Shaping a nanobody against a helix of an acyl-CoA thioesterase

A threonine near the end of a target helix stands out at this site: the starting nanobody meets it with both hydrogen bonds and nonpolar packing. The target is an acyl-CoA thioesterase from Amycolatopsis magusensis.

Target sequence: MGPVRLPLRVRYHECDPQGVVFNANYLAYFDMASFEFLGAVLGKPTGLSDYGVDFVVAESNVRYLRALRFDDEVVVTVRISHLGTTSMVLEFDLARGGETVATGTNRYVFVNEETLTKQAPPDELREKLVAYRTAQADPDPA

Starting nanobody: EVQLVESGGGVVQPGGSLRLSCVASRILSSIKVMAWYRQTPGNQRDWLATITKSGATLYADSVKGRFTVSRDNAKNTVYLQMNSLRPEDTALYYCRDGNGEYWGQGTLVTVSS

The two are predicted to dock like this:
């Protein structure tokens, strides 16, 4: 199993008056890709609930390298760049024709799904996340 | 500190089988995820298989159906059973703790006639 990939095609309503994807919509792409990630790792997009937890975005970062335009075909690749006691960082790469056009990260905090208080993922969930990390491409940056 | 020792490599003919072992120097039961990788000269390490403490397994497409990972926590050992070996399986094989940064020395597998 390689890194999780989400193919998508830029829609007209995602673009600004200059014909390029509005910067905020990159965060929506990350959100869509995060559910693809949960589906791959846990078997379904809602799989965190099986463990009584959820994750919430505490921080997002986006780097815009090249503009995306209406009808561009893009692949979003997801990898775990960090897995802490109660947090996880997903790293996103958006590529058009194999060329990276944007990158970003979301830092998530695991929470109890009912109380929304910070909570470490249970051992079984952590095992699945670590197992996915062993299978994703390329070692961590130096 | 955790040290990992791979063994069981050798020379085998195409279509043959080998079983690799990875012994941890400290208690394996505290190591939740173990994985196998291989490397050919001039290339990055390729992931092959992963096994969790609970026994769940993952495989790379290139080895699925031919390789089987297993673990014996009482013996602090993880195994990689390799069947239907091909010349392209020739590589240095490593095990790794999925939570840690430790690499073993590797064990060489050569598949040739």
């Amino acid at each position: 199993m390689g890194p999780v990939r989400l193919p998508l095609r830029v829609r007209y309503h995602e673009c600004d008056p200059q014909g390029v994807v509005f910067n905020a919509n990159y965060l929506a792409y990350f959100d869509m890709a995060s559910f693809e990630f949960l589906g791959a790792v846990l078997g379904k997009p809602t799989g965190l609930s099986d463990y009584g937890v959820d994750f919430v975005v505490a921080e997002s970062n986006v780097r815009y390298l090249r503009a995306l335009r209406f009808d561009d075909e893009v692949v979003v690749t997801v990898r775990i760049s960090h897995l802490g006691t109660t947090s996880m960082v997903l790293e996103f790469d958006l590529a058009r024709g194999g060329e990276t056009v944007a990158t970003g990260t979301n830092r998530y905090v695991f929470v109890n799904e009912e109380t929304l208080t910070k909570q470490a993922p249970p051992d079984e969930l952590r095992e699945k996340l670590v197992a996915y990390r062993t299978a994703q491409a390329d070692p961590d940056p130096a | 500190e955790v040290q990992l020792v791979e063994s069981g490599g050798g020379v085998v003919q195409p279509g043959g089988s080998l079983r690799l072992s990875c012994v941890a120097s400290r208690i394996l039961s505290s190591i939740k995820v173990m994985a196998w990788y291989r490397q050919t000269p001039g290339n990055q390490r390729d992931w092959l298989a992963t096994i969790t403490k609970s026994g769940a397994t993952l495989y790379a497409d290139s080895v699925k159906g031919r390789f089987t990972v297993s673990r014996d926590n009482a013996k602090n050992t993880v195994y990689l059973q390799m069947n239907s070996l091909r010349p392209e399986d020739t590589a240095l094989y490593y095990c790794r703790d999925g939570n840690g940064e430790y690499w073993g020395q590797g064990t060489l597998v050569t598949v040739s006639s």

All structures and binding outcomes here are computed predictions, untested by experiment. Residues are numbered sequentially along each chain, not by an antibody scheme. Each variant is compared with the parent sequence, meaning the best design so far.

Initially, the binder's Tyr37 and Thr50 hydrogen-bond to that threonine, Thr134, while its Ala35 and Trp47 rest against it. Earlier in the target helix lie nonpolar Val130 and Ala131, preceded by a charged stretch from Asp123 to Lys128.

Problem: The binder's Gly98, in CDR3, makes a backbone hydrogen bond to target Arg133. What does G98M do?

Solution: Predicted binding is far weaker. The variant has no reliable placement on the target, so new contacts cannot be assigned. In this parent, the loop may depend on glycine's small size or backbone freedom.

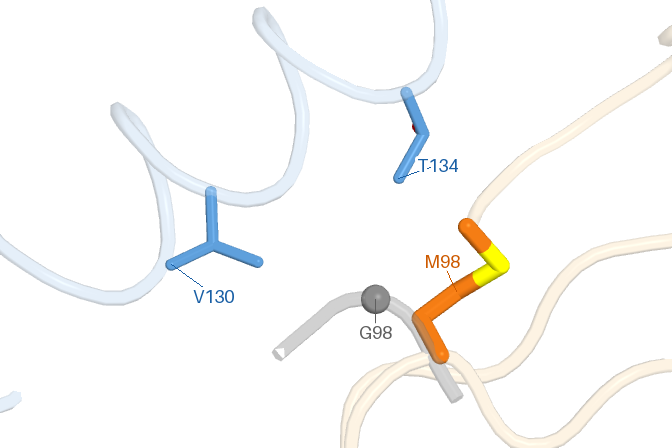
G98M near target Val130 and Thr134, with the old side chain gray, the new one orange and target residues blue. Dashes in these pictures mark polar contacts in a single prediction; some don't hold up in repeat predictions, and the text doesn't count them.

Problem: How does G98V fare, replacing the same glycine and its backbone link to Arg133 with a short, branched residue?

Solution: The modelled interface deteriorates, again without a dependable binding position. Valine restricts the backbone, which may disturb this loop.

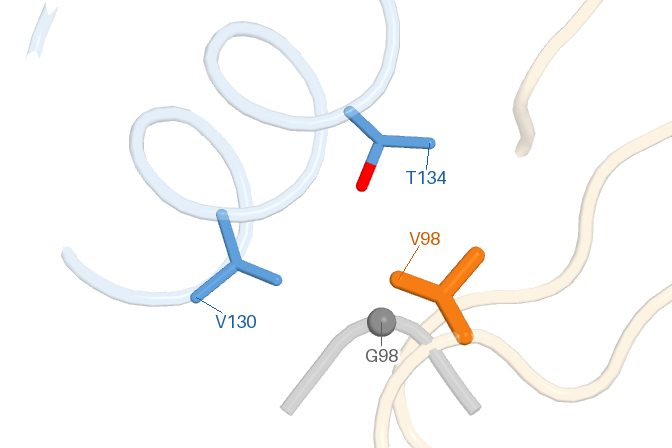
G98V beside target Val130 and Thr134.

Problem: The binder's neighboring Asn99 lies against target Val130. What follows from N99E?

Solution: This replacement is predicted to boost binding and enters the parent sequence. Glu99 keeps the Val130 contact and adds a salt bridge to target Arg126, the likely source of the gain. Binder Lys32 meanwhile trades its salt bridge with Asp123 for packing against Arg126.

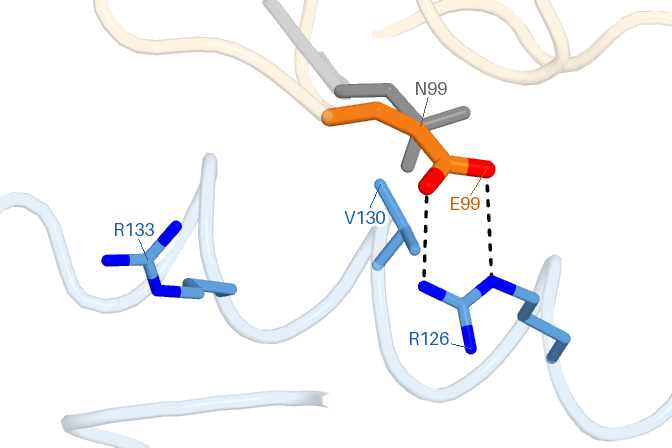
N99E with target Arg126, Val130 and Arg133.

Problem: Ser54, in the binder's CDR2, hydrogen-bonds to target Glu127. What happens with S54K?

Solution: Predicted binding is weaker, so serine stays. Lys54 only grazes target Glu124 and Glu127, and binder Lys32 loses its Arg126 contact. Merely being near opposite charges apparently does not repay the loss of a well-placed hydrogen bond.

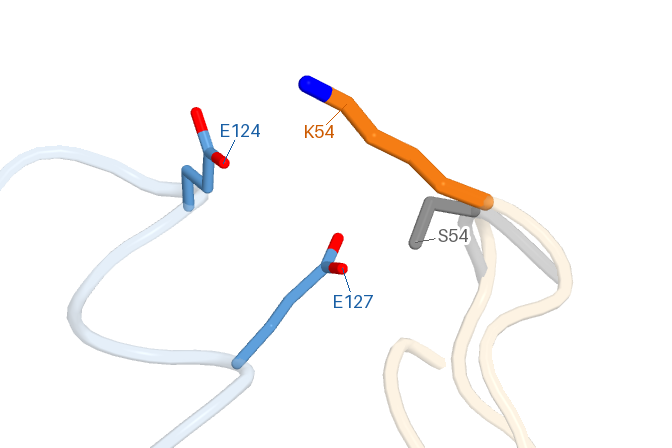
S54K near target Glu124 and Glu127.

Problem: Binder Gly98 now just brushes target Val130, Arg133 and Thr134. What is the effect of G98S?

Solution: The modelled interface deteriorates sharply, and no trustworthy arrangement emerges. Because serine is small, backbone shape may matter here as well as bulk.

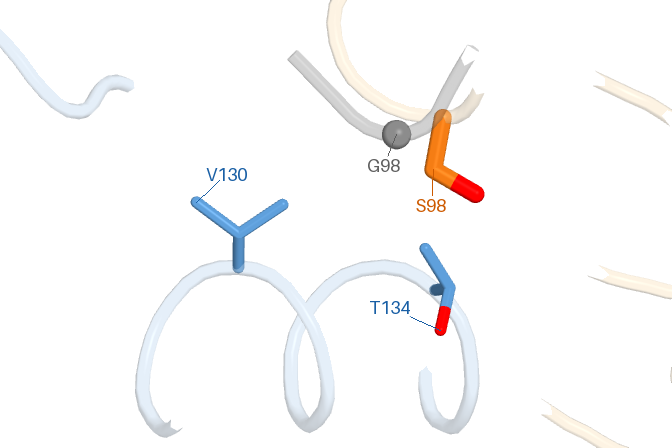
G98S alongside target Val130 and Thr134.

Problem: In the binder's CDR1, Val33 contacts target Val130 and Ala131, and Ala35 contacts Thr134. Glu101 in CDR3 has no lasting partner. What do V33W, A35V and E101V do together?

Solution: They are predicted to diminish binding greatly, leaving the nanobody's placement uncertain. Larger side chains at 33 and 35 could crowd the helix, but no single replacement can be blamed.

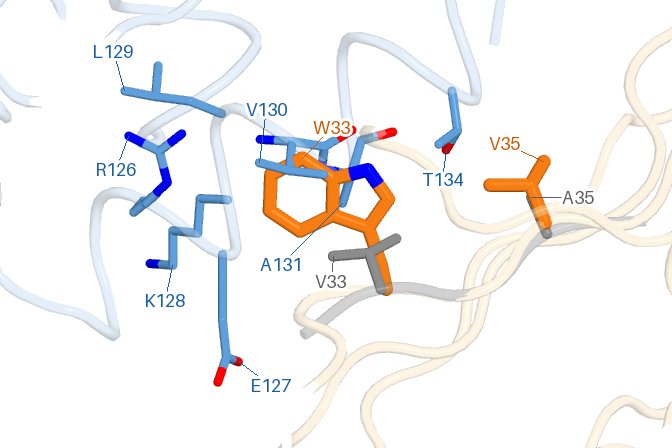
V33W and A35V, laid onto the earlier design's pose, near target residues including Val130, Ala131 and Thr134.

Problem: G98D puts an acid where the binder's glycine skims target Val130, Arg133 and Thr134. How does the interface respond?

Solution: Predicted binding is much weaker. No convincing complex forms in the model, despite the nearby positive arginine. As with serine, this parent's loop may adapt poorly to losing glycine.

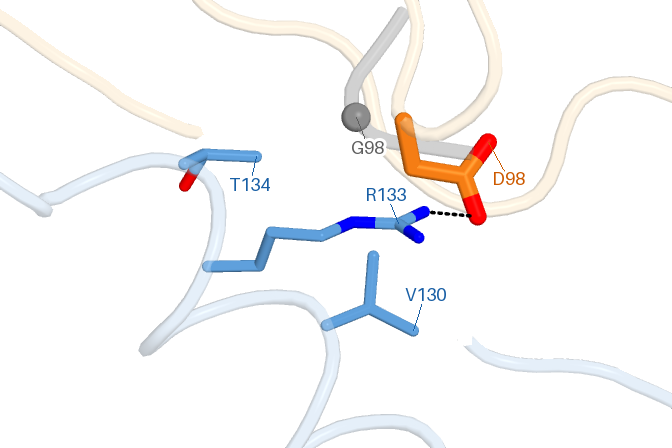
G98D with target Val130, Arg133 and Thr134.

Problem: Binder Thr50 touches target Ala131 and hydrogen-bonds to Thr134, Tyr59 grazes target Met1, and Gly98 lightly meets the helix. What comes of T50R, Y59D and G98S?

Solution: The modelled interface deteriorates severely, with no reliable contacts to read. G98S alone already causes a large loss, so the effects of the other two remain unknown.

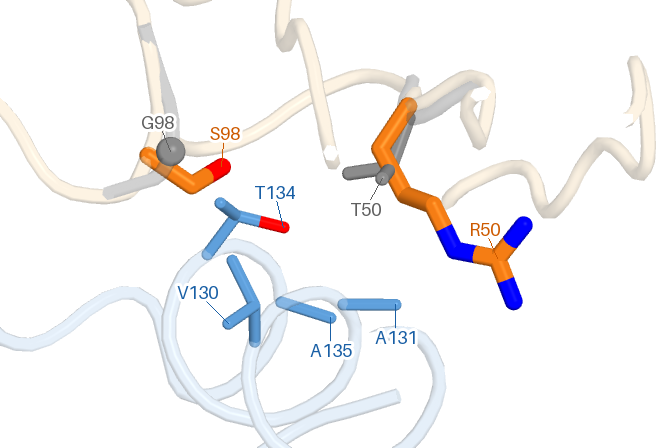
T50R and G98S, overlaid on the earlier design's pose, with target Val130, Ala131, Thr134 and Ala135.

Problem: Ala56, in the binder's CDR2, makes no consistent target contact. What does A56F change?

Solution: Predicted binding is stronger, and Phe56 is carried forward. Its ring lies against target Lys128, Ala131 and Tyr132, probably covering surface that alanine cannot reach. Binder Lys32 also leaves Arg126 and regains its Asp123 salt bridge, while Ser54 adds a backbone hydrogen bond to target Glu127.

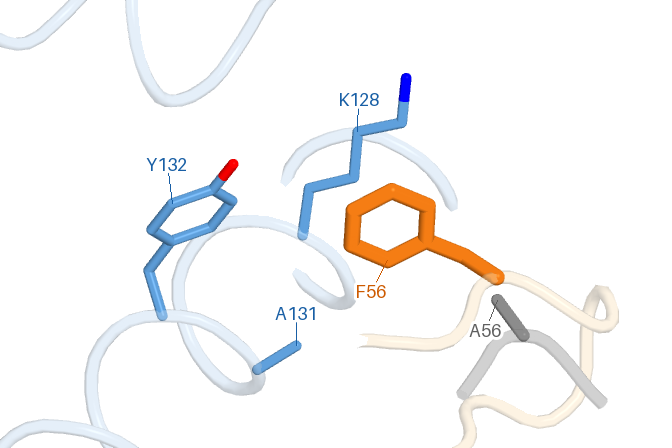
A56F with target Lys128, Ala131 and Tyr132.

Problem: In the binder, Ser30 of CDR1 has no stable partner, while in CDR2 Thr52 rests on target Glu127 and Lys53 hardly reaches it. How do S30R, T52I and K53S fare?

Solution: The modelled interface improves, and all three join the parent sequence. Arg30 finds no steady partner, Ile52 keeps the Glu127 packing, and Ser53 makes both backbone and side-chain hydrogen bonds to Glu127. Binder Ser54 loses its bonds to that glutamate, and Phe56 loses contact with target Ala131. Serine at 53 may hold the carboxylate better, though its contribution is not isolated.

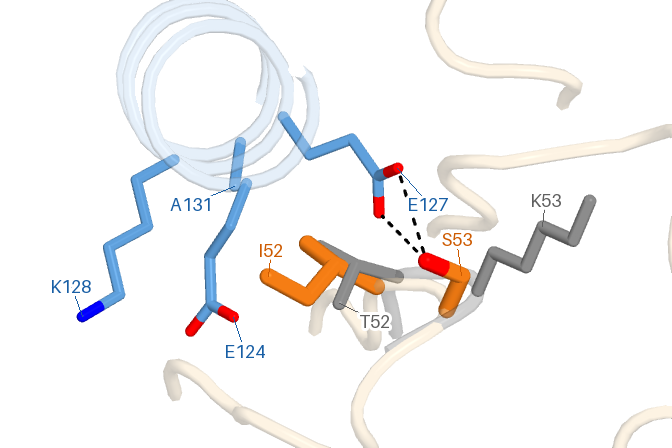
T52I and K53S near target Glu124, Glu127, Lys128 and Ala131.

Problem: Binder Glu99 pairs with target Arg126 and touches Val130. What does E99F do?

Solution: Predicted binding is about the same, and the parent keeps glutamate. Phe99 lies against Arg126, Glu127 and Val130, so broader packing may offset the lost salt bridge.

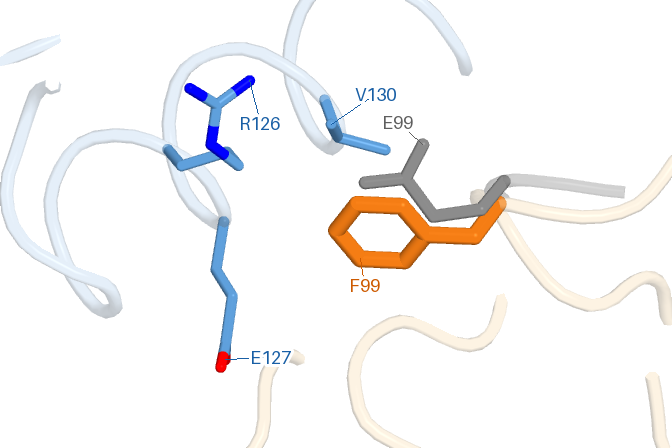
E99F beside target Arg126, Glu127 and Val130.

Problem: Binder Ile52 packs against target Glu127, Ser53 hydrogen-bonds to it, and Gly98 brushes Val130 and Thr134. What results from I52T, S53K and G98V?

Solution: The modelled interface holds roughly level, and the parent sequence stands. Thr52 contacts Glu127 and Lys53 grazes it, while binder Ser54 recovers its hydrogen bonds there and touches Glu124. The loop thus seems to have alternative ways of holding Glu127. Val98 meets target Thr134, but binder Ala35 and Tyr37 lose their contacts with that residue, and Val33 loses Ala131. Glycine at 98 is apparently dispensable in this setting.

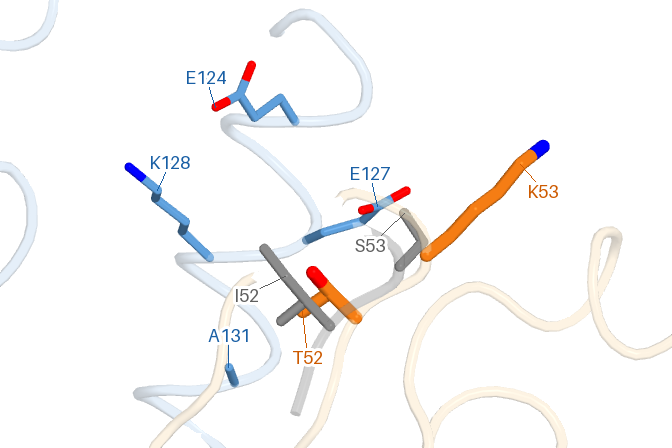
I52T and S53K with target Glu124, Glu127, Lys128 and Ala131.

Problem: With binder Gly98 lightly touching target Val130 and Thr134, what does G98D do in the current parent?

Solution: Predicted binding is essentially unchanged, and glycine is retained. Asp98 hydrogen-bonds to Thr134, and binder Phe56 and Leu58 gain contact with target Tyr132. The same Val33, Ala35 and Tyr37 contacts disappear as in the preceding variant. Since G98D is very costly in an earlier parent, the intervening replacements probably steady the interface enough to absorb a shift.

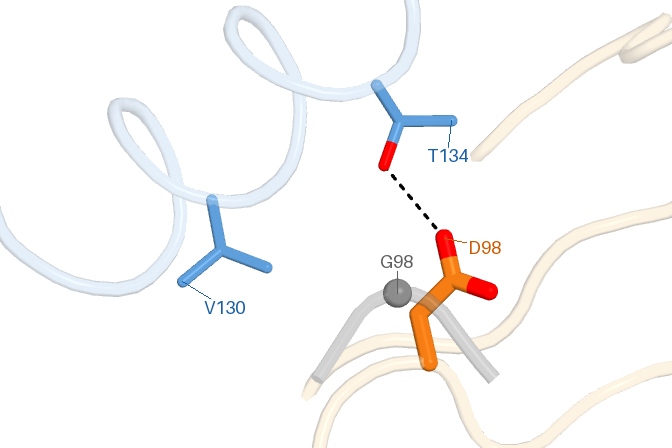
G98D near target Val130 and Thr134.

Problem: Binder Val33 sits against target Glu127, Val130 and Ala131. What happens when V33I adds one carbon?

Solution: The replacement is predicted to diminish binding and is dropped. Ile33 keeps Glu127 and Val130 but loses Ala131, while binder Ala35 parts from Thr134 and Glu99 from Val130. The extra bulk may wedge the surfaces apart.

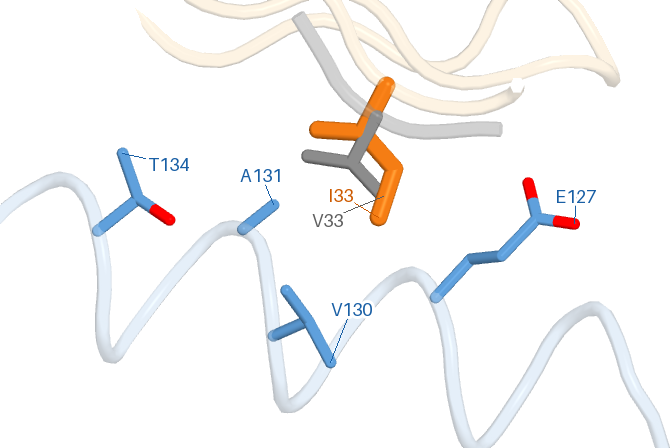
V33I with target Glu127, Val130, Ala131 and Thr134.

Problem: Binder Thr50 engages target Ala131 and Thr134, Ser53 bonds to Glu127, and Glu101 lacks a regular partner. How do T50W, S53Y and E101F fare?

Solution: Predicted binding is far weaker, with no credible bound arrangement. Tryptophan removes the hydroxyl at 50 and may crowd the helix, but the three effects cannot be separated.

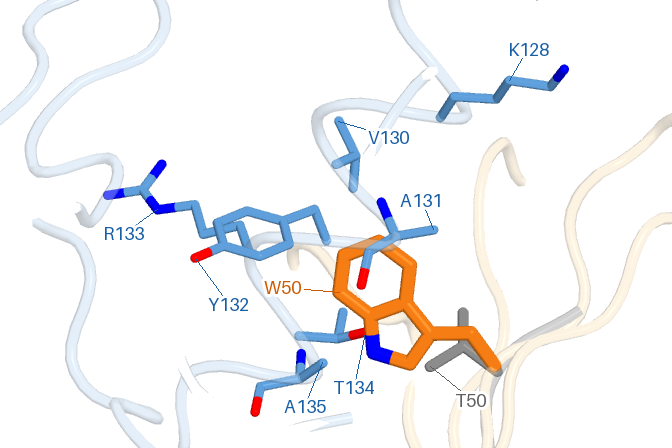
T50W, laid onto the earlier design's pose, near target residues including Ala131, Thr134 and Ala135.

The best design overall carries S30R, T52I, K53S, A56F and N99E. Its predicted binding is far stronger than the starting nanobody's, although confidence in the modelled interface is moderate.

Final nanobody: EVQLVESGGGVVQPGGSLRLSCVASRILSRIKVMAWYRQTPGNQRDWLATIISSGFTLYADSVKGRFTVSRDNAKNTVYLQMNSLRPEDTALYYCRDGEGEYWGQGTLVTVSS

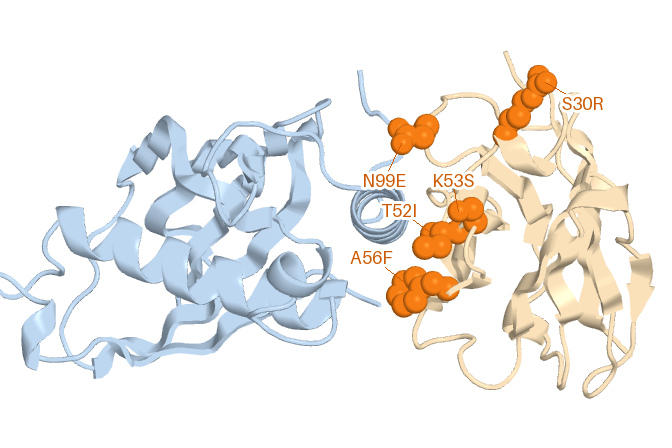
The final complex, with the target pale blue, the binder pale orange and side chains that differ from the start as orange spheres.

What does this target want from a binder? The predictions favor compact side chains facing target Val130, Ala131 and Thr134: valine at binder position 33, alanine at 35 and hydrogen-bonding threonine at 50. Binder Tyr37, Trp47 and Leu58 surround this core, while Tyr59 and Trp103 reach target Met1 and Pro139, respectively. Of these positions, only 33 is tested alone.

Along the charged stretch, the models favor binder Lys32 opposite Asp123, a serine at 53 or 54 bonding to Glu127, and an aromatic ring at 56 against Lys128. At 99, glutamate and phenylalanine serve about equally against target Arg126 and Val130.

The predictions argue against added bulk at 33, lysine at 54, and combinations that enlarge the core residues. Glycine is the safest choice at 98, where valine or aspartate is tolerated only after changes elsewhere and brings no predicted gain.